# Fitting a nanobody to the strands and helix of a HicB antitoxin

How do you cover a greasy surface that has acidic groups along its edges? That is the problem posed by this site on the HicB family antitoxin from a type II toxin-antitoxin system of Blautia obeum. Burying its nonpolar side chains is favorable, but stripping water from the nearby carboxylates is costly unless they find new partners.

Nothing here has been made or tested, so all structures and binding effects are predictions. Residues are numbered sequentially along each chain, not by an antibody scheme.

Target: MNYCIVMKYSAKENCYIVTVPDLPGCMADGNTPNEAYENIKIVMEEYIETAHMEGRKIPEPSFGNEL

Starting nanobody: QVQLQESGGGLVQAGGSLRLSCAASGRTFSISTMGWFRQAPGKEREFVATVTWRVGTTVYADFVKGRFTLSRDNAKNMVYLQMNSLKPEDTAVYYCGALTLEREDDEVRFRYYWGQGTQVTVSS

The two are predicted to dock like this:
């Protein structure tokens, strides 16, 4: 998959939050950067599968393409 | 498994407000994120807002433009969607959705669960 992810550290909860700008509502967290990254990969797969089963169109990657 | 029950929908005039509620029951300890999607007749279901359960970080769809506010009450396993400045194009069935983290045979899985939906109708 060619979607950019955005990871942010939450000092309040001492954890990492990951979102996927091109997949609205797709997000995960983890206690370490690696855990958060592994979780968002799994969540993206489930998000996309659910959208396909519901007949929803998945946007093409566009966020961060200029990088 | 998690069950979701929405409430608070109804008929309102343009410019008005509604507050939607969603109650989670079942294995609520497994909830990772919770939020709202909506579906208008003849359209695809679209994202409205979601919140991470542990941290409380909220994300909104662009069309919200500050009109809706998502809040949570972890003690009661509830999320609320305060919808202000409603427009006719906000007319839709609003579905509560939850993403859970589930462990089966030492494997981590994420699952989406949906409520039955609550109708919001905004008249002009």
């Amino acid at each position: 998959m060619n979607y950019c992810i955005v990871m942010k550290y939450s000092a309040k909860e001492n954890c990492y939050i990951v979102t996927v700008p091109d997949l609205p509502g797709c997000m995960a967290d983890g206690n370490t950067p690696n855990e958060a990254y592994e979780n968002i990969k799994i969540v993206m797969e489930e998000y996309i599968e659910t959208a396909h089963m519901e007949g929803r169109k998945i946007p093409e990657p566009s966020f961060g393409n200029e990088l | 498994q998690v069950q979701l029950q929405e409430s608070g929908g109804g008929l309102v005039q343009a410019g008005g407000s509604l507050r939607l509620s969603c109650a989670a029951s079942g294995r609520t300890f497994s909830i990772s994120t919770m939020g709202w999607f909506r579906q208008a007749p003849g359209k695809e279901r679209e994202f409205v807002a979601t919140v991470t359960w542990r941290v409380g970080t909220t994300v909104y769809a662009d069309f919200v433009k500050g009109r809706f506010t998502l809040s949570r009450d972890n003690a009661k396993n509830m999320v609320y969607l305060q919808m202000n400045s409603l427009k006719p194009e906000d007319t839709a069935v609003y579905y509560c959705g939850a993403l859970t983290l589930e462990r089966e045979d030492d494997e981590v899985r994420f699952r989406y669960y949906w409520g039955q939906g609550t109708q919001v109708t905004v008249s002009s």

Initially, the binder's CDR2 loop lies over the target's strands, CDR3 meets its helix, and framework residues reach target E54, R56 and K57. Each step applies script-chosen swaps to the baseline, the best design so far. Swaps carry forward only when they improve on it.

## Binder position 99 and the helix

Step 1. What happens with L to Q at position 99 and F to H at position 110?

Result: Predicted binding is reduced. Binder L99 and F110 both rest on target V43, with F110 also covering N39 and I42. The variant has no reliable modelled placement, possibly because polar side chains suit this patch poorly.

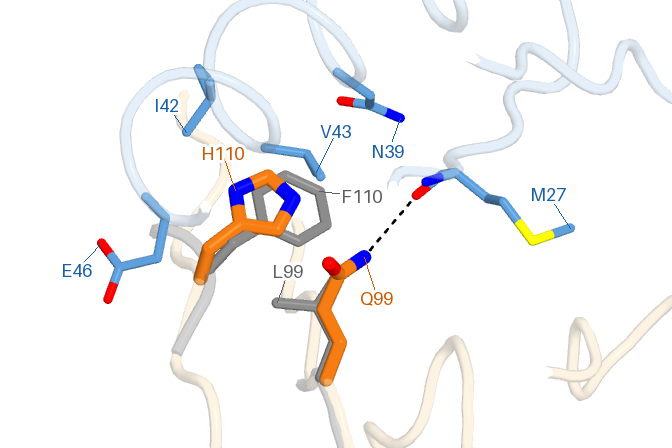
L to Q at position 99 and F to H at position 110, old side chains in gray and new in orange, with target N39, I42 and V43 in blue. The close-ups each come from a single predicted structure, whose polar contacts are dashed; the description keeps to bonds found in a majority of the models.

Step 2. How about T to I at position 33 with L to N at position 99?

Result: The pair underperforms in silico. Binder T33 only grazes target M27, while L99 sits against V43. No clear binding arrangement emerges, and a polar amide replacing leucine is again a suspect.

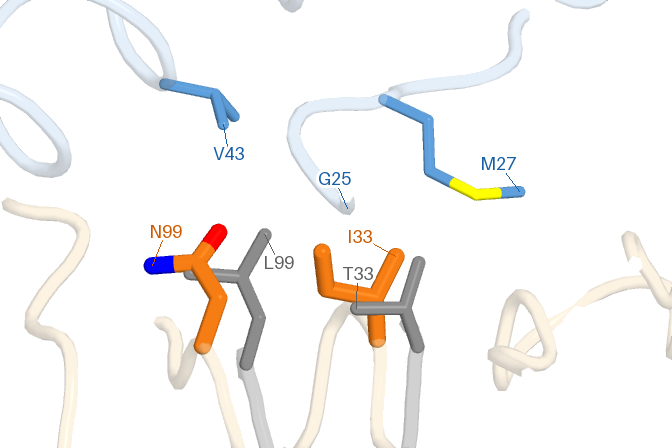
T to I at position 33 and L to N at position 99, near target M27 and V43.

## CDR2 and the strands

Step 3. What follows from R to Y at position 54 and R to N at position 111?

Result: The swaps are predicted to weaken binding. Binder R54 touches target C15 and hydrogen-bonds to N31, whereas binder R111 hardly reaches target E46. The variant's placement is uncertain, leaving the cause open.

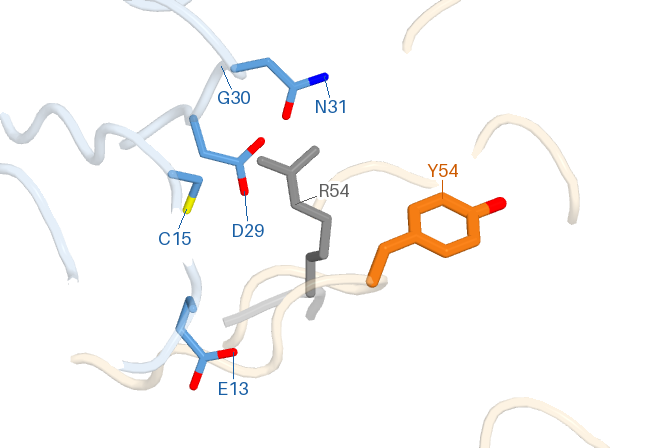
R to Y at position 54, beside target C15, D29 and N31.

Step 4. What about T to F at position 52 and V to T at position 55?

Result: Predicted binding is greatly improved, and both swaps enter the baseline. Binder T52 touches only target M27, but F52 spans I17, M27, A28 and D29. Binder T55 keeps valine's contact with target E13 while giving up C15 and I17, and several contacts shift elsewhere. The ring's broad coverage of the strands is a plausible explanation, though neither swap is tested alone.

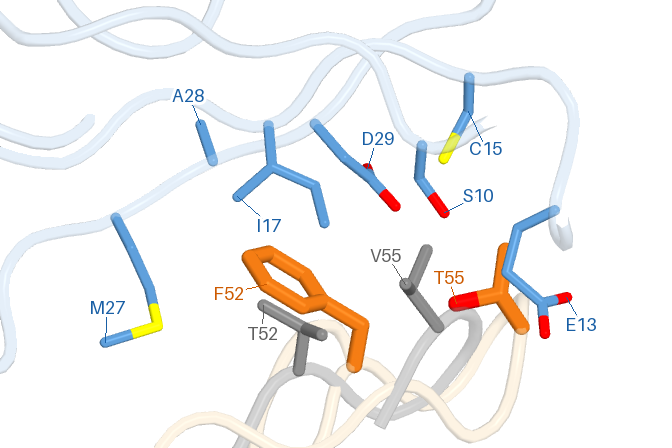
T to F at position 52 and V to T at position 55, with target E13, I17, M27, A28 and D29.

Step 5. How do T to I at position 57 and R to Y at position 111 fare?

Result: They are predicted to be advantageous, and both are kept. Binder I57 retains threonine's contact with target I17 and adds E13. Binder R111, which in this baseline forms a salt bridge with target E46, becomes a tyrosine that merely brushes it. Extra nonpolar packing may outweigh the lost charge pair.

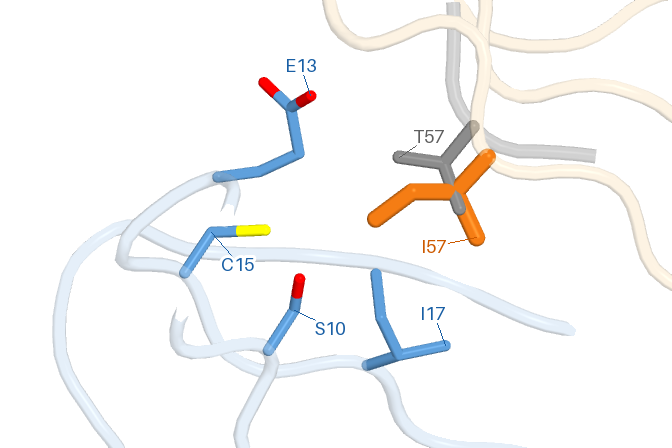
T to I at position 57, next to target E13 and I17.

## Across the strand and helix patches

Step 6. What comes of T to V at position 33 and Y to R at position 111?

Result: Predicted binding falls sharply. Binder position 33 still touches target M27, and position 111 still skims target E46. Binder Y112 loses target T50, but these small changes hardly explain so large a drop.

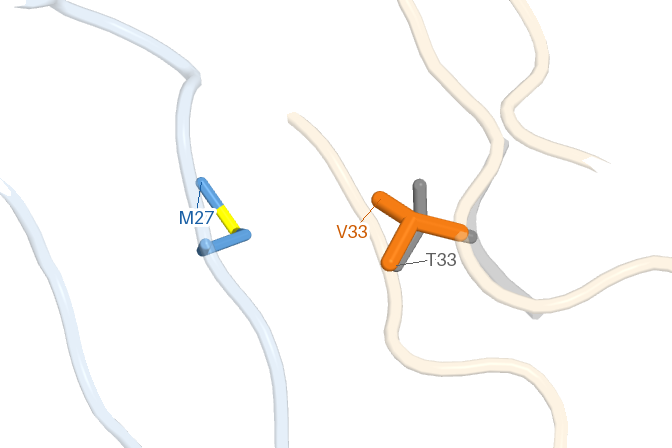
T to V at position 33, beside target M27.

Step 7. What about L to M at position 99 with Y to D at position 112?

Result: The combination is predicted to be very damaging. Methionine preserves the contact with target V43. Binder Y112 lies across target E46, Y47 and T50, whereas D112 touches and hydrogen-bonds to T50 while bringing its negative charge near E46. Repulsion and lost ring packing probably both contribute.

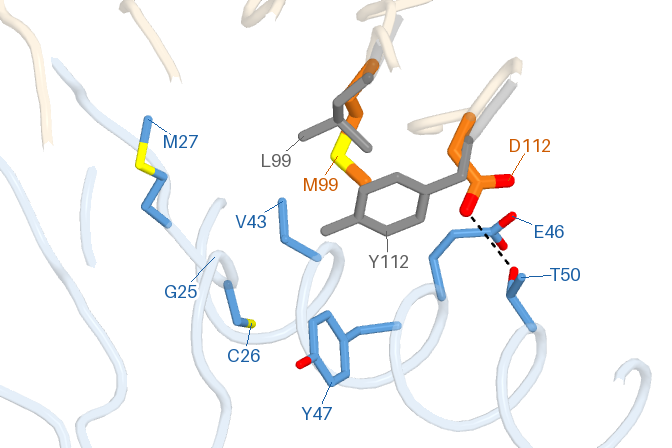
L to M at position 99 and Y to D at position 112, with target V43, E46, Y47 and T50.

Step 8. What is the effect of R to L at position 54 and F to L at position 110?

Result: The variant underperforms badly in silico. It has no dependable bound orientation. In the baseline, binder R54 forms a salt bridge with target D29, and binder F110 covers target N39, I42 and V43. Leucine offers neither the charge nor the ring, and either loss could matter.

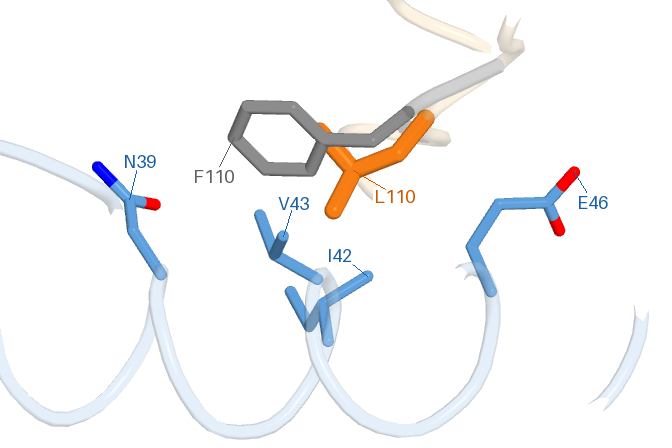
F to L at position 110, overlaid on the earlier design's pose near target N39, I42 and V43.

Step 9. And F to L at position 52 with Y to R at position 111?

Result: Binding is predicted to weaken greatly. Binder L52 keeps target I17, M27 and A28 but misses D29. Binder R111 regains its salt bridge with target E46, yet binder V108 and F110 lose target I42 and N39, respectively. The charge pair apparently cannot offset the thinner packing.

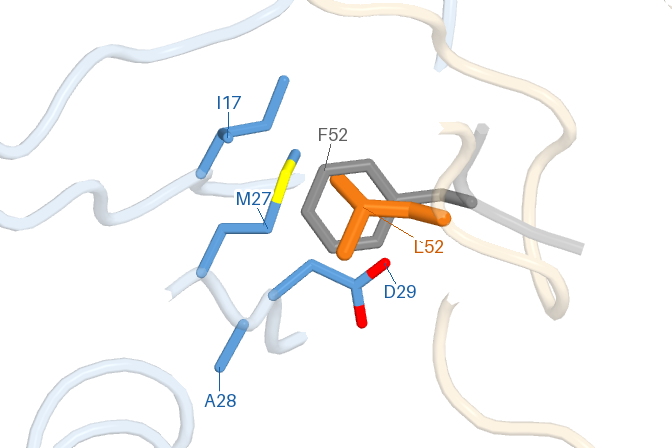
F to L at position 52, over target I17, M27, A28 and D29.

## CDR1 and CDR2 around target D29

Step 10. What do S to Y at position 32 and E to Y at position 104 do?

Result: This design outperforms the baseline in silico and replaces it. Binder S32 has no consistent partner, but Y32 lies against target A28 and D29, hydrogen-bonding to both the backbone and side chain of D29. Binder position 104 makes no lasting contact either way, and binder V108 loses target I42. Y32 seems the likelier contributor, since tyrosine can cover surface while giving a carboxylate a partner.

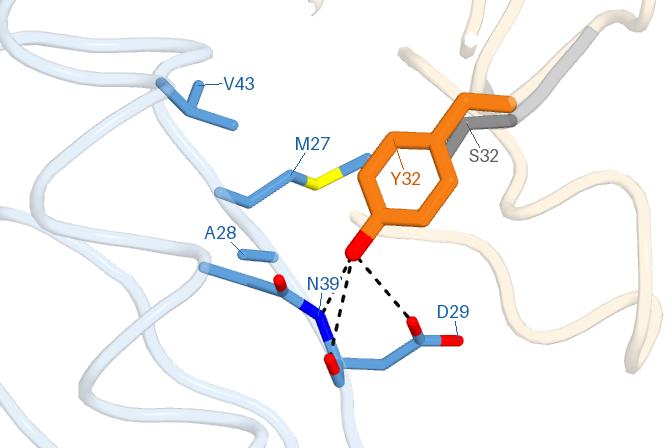
S to Y at position 32, beside target A28 and D29.

Step 11. How does F to L at position 52 fare alongside Y to I at position 111?

Result: Predicted binding is much reduced. Binder L52 reaches the same target residues as phenylalanine, and I111 stays at the fringe of target E46. Elsewhere, binder Y32, T33 and F110 lose packing against target D29, M27 and N39, respectively, suggesting a looser overall fit.

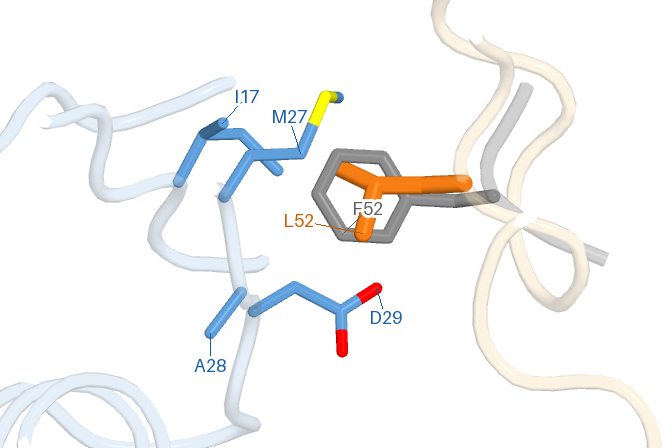
F to L at position 52, among target I17, M27, A28 and D29.

Step 12. What about F to V at position 52 and T to K at position 55?

Result: These swaps are predicted to be highly damaging. The variant cannot be placed with confidence. Valine may be too small to cover the strands as binder F52 does, and any attraction between lysine and target E13, which binder T55 touches, appears insufficient.

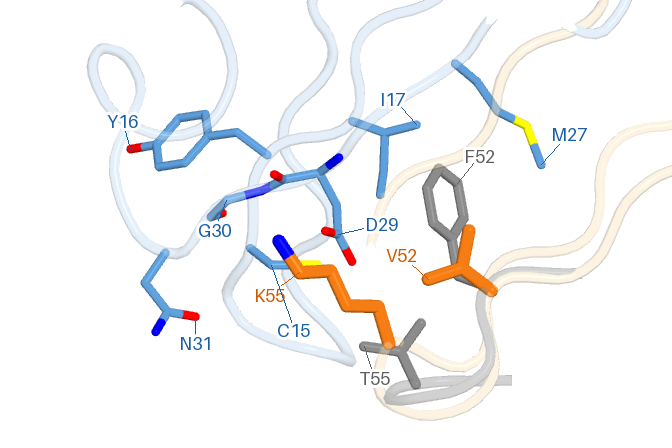
F to V at position 52 and T to K at position 55, superimposed on the earlier design's pose near target I17, M27 and D29.

Step 13. What happens with T to W at position 55 and F to W at position 110?

Result: The design falls far behind in silico. No trustworthy complex emerges. Tryptophan may be too bulky where binder T55 meets target E13, or where binder F110 fits against the helix.

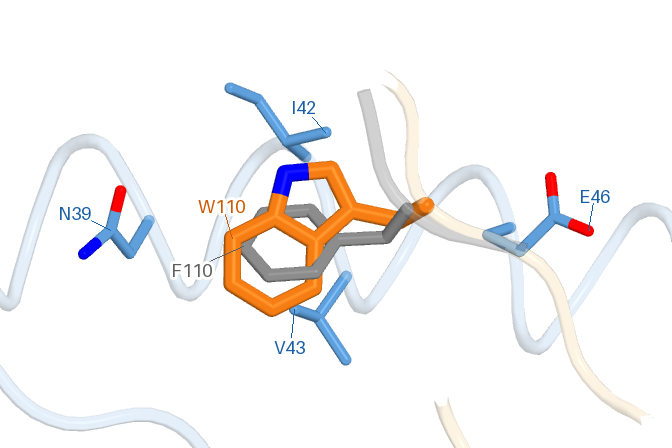
F to W at position 110, with target N39, I42 and V43.

Step 14. How about V to Y at position 51 and T to I at position 55?

Result: Predicted binding drops steeply. Binder Y51 loses valine's faint contact with target M27, while binder I55 extends from target E13 to C15, I17 and D29. Target M27 also trades binder T33 for F47. The contacts offer no clear explanation, and touching more residues need not mean a better fit.

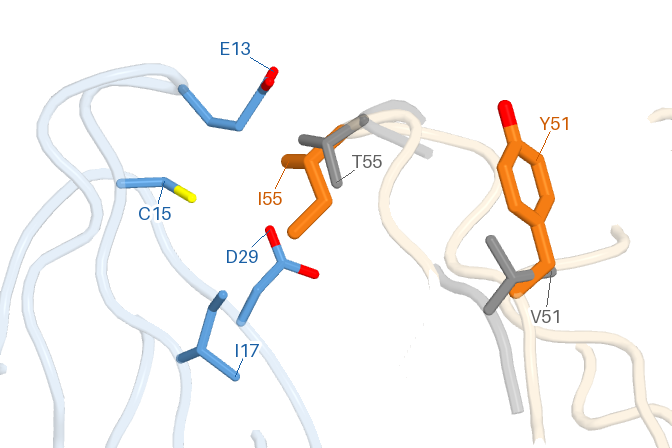
V to Y at position 51 and T to I at position 55, with target E13, C15, I17 and D29.

## The aromatic contacts on strand and helix

Step 15. What follows from Y to R at position 32 and Y to G at position 111?

Result: The pair is predicted to weaken binding substantially. Its binding geometry is unresolved. Arginine might pair with target D29 without reproducing binder Y32's packing and hydrogen bonds. Binder Y111 scarcely meets the target, but glycine could loosen CDR3.

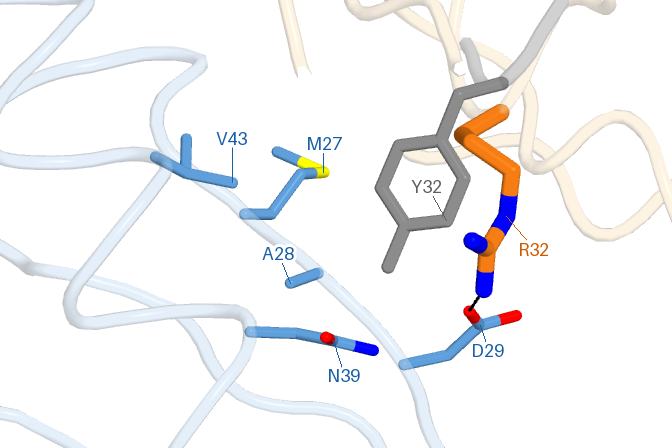
Y to R at position 32, near target A28 and D29.

Step 16. What about Y to S at position 32 with Y to K at position 112?

Result: Predicted binding is far poorer. The variant has no convincing placement, perhaps because it removes rings from two target patches at once: A28 and D29 on the strand, and E46, Y47 and T50 on the helix.

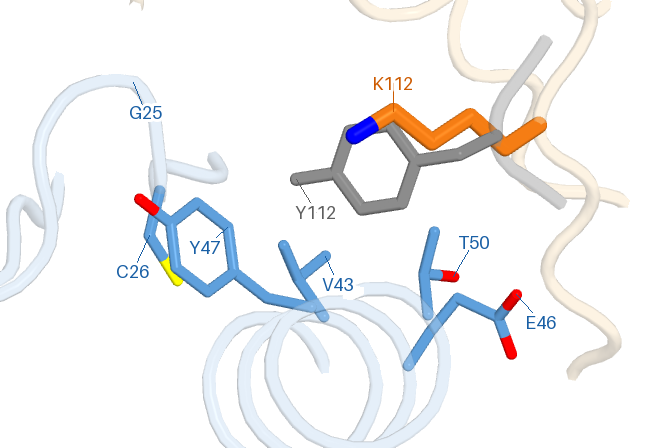
Y to K at position 112, beside target E46, Y47 and T50.

Step 17. How do F to R at position 52 and F to I at position 110 fare?

Result: They underperform heavily in silico. New contacts cannot be assigned reliably. A charge probably suits target I17 and M27 poorly, and isoleucine may cover less of the helix than binder F110 does.

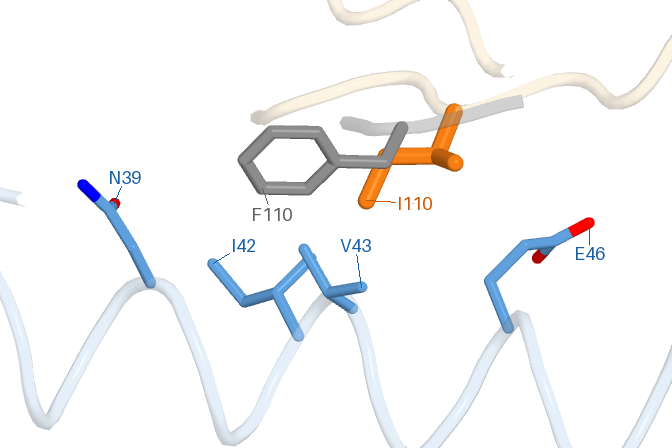
F to I at position 110, near target N39, I42 and V43.

## The whole interface

The best design comes from step 10 and carries Y32, F52, T55, I57, Y104 and Y111. It far outperforms the starting nanobody in silico, and its interface is confidently modelled.

Final nanobody: QVQLQESGGGLVQAGGSLRLSCAASGRTFSIYTMGWFRQAPGKEREFVATVFWRTGITVYADFVKGRFTLSRDNAKNMVYLQMNSLKPEDTAVYYCGALTLERYDDEVRFYYYWGQGTQVTVSS

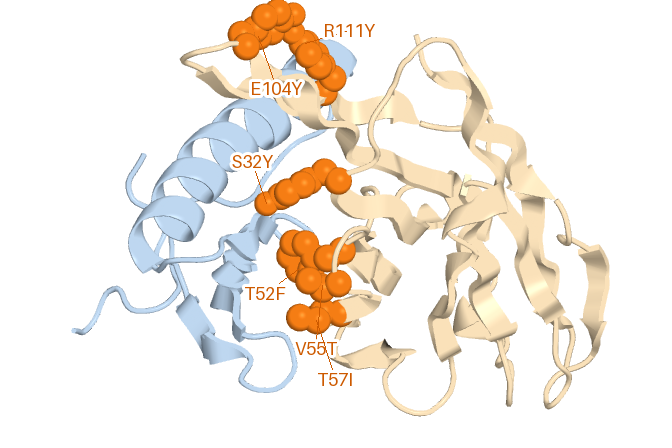
The final complex, with the target pale blue, the binder pale orange and side chains that differ from the start as orange spheres.

On the strands, the predictions favor a nonpolar ring at binder position 52 over target I17 and M27, a hydrogen-bonding tyrosine at 32, and isoleucine at 57. Small, polar T55 and positively charged R54 on the binder meet the target's acidic E13 and D29, respectively.

On the helix, they favor keeping binder L99 and F110 around target V43, and binder Y112 across target E46, Y47 and T50. Tyrosine also appears preferable at binder position 111, despite little direct contact. The framework's E44, R45 and F47 contribute contacts but are never varied.

Because every step pairs two swaps, these individual preferences remain inferences. The predictions argue against shrinking the interface rings, putting polar groups on the greasy patches, placing an acid near target E46, or adding bulk at binder position 55.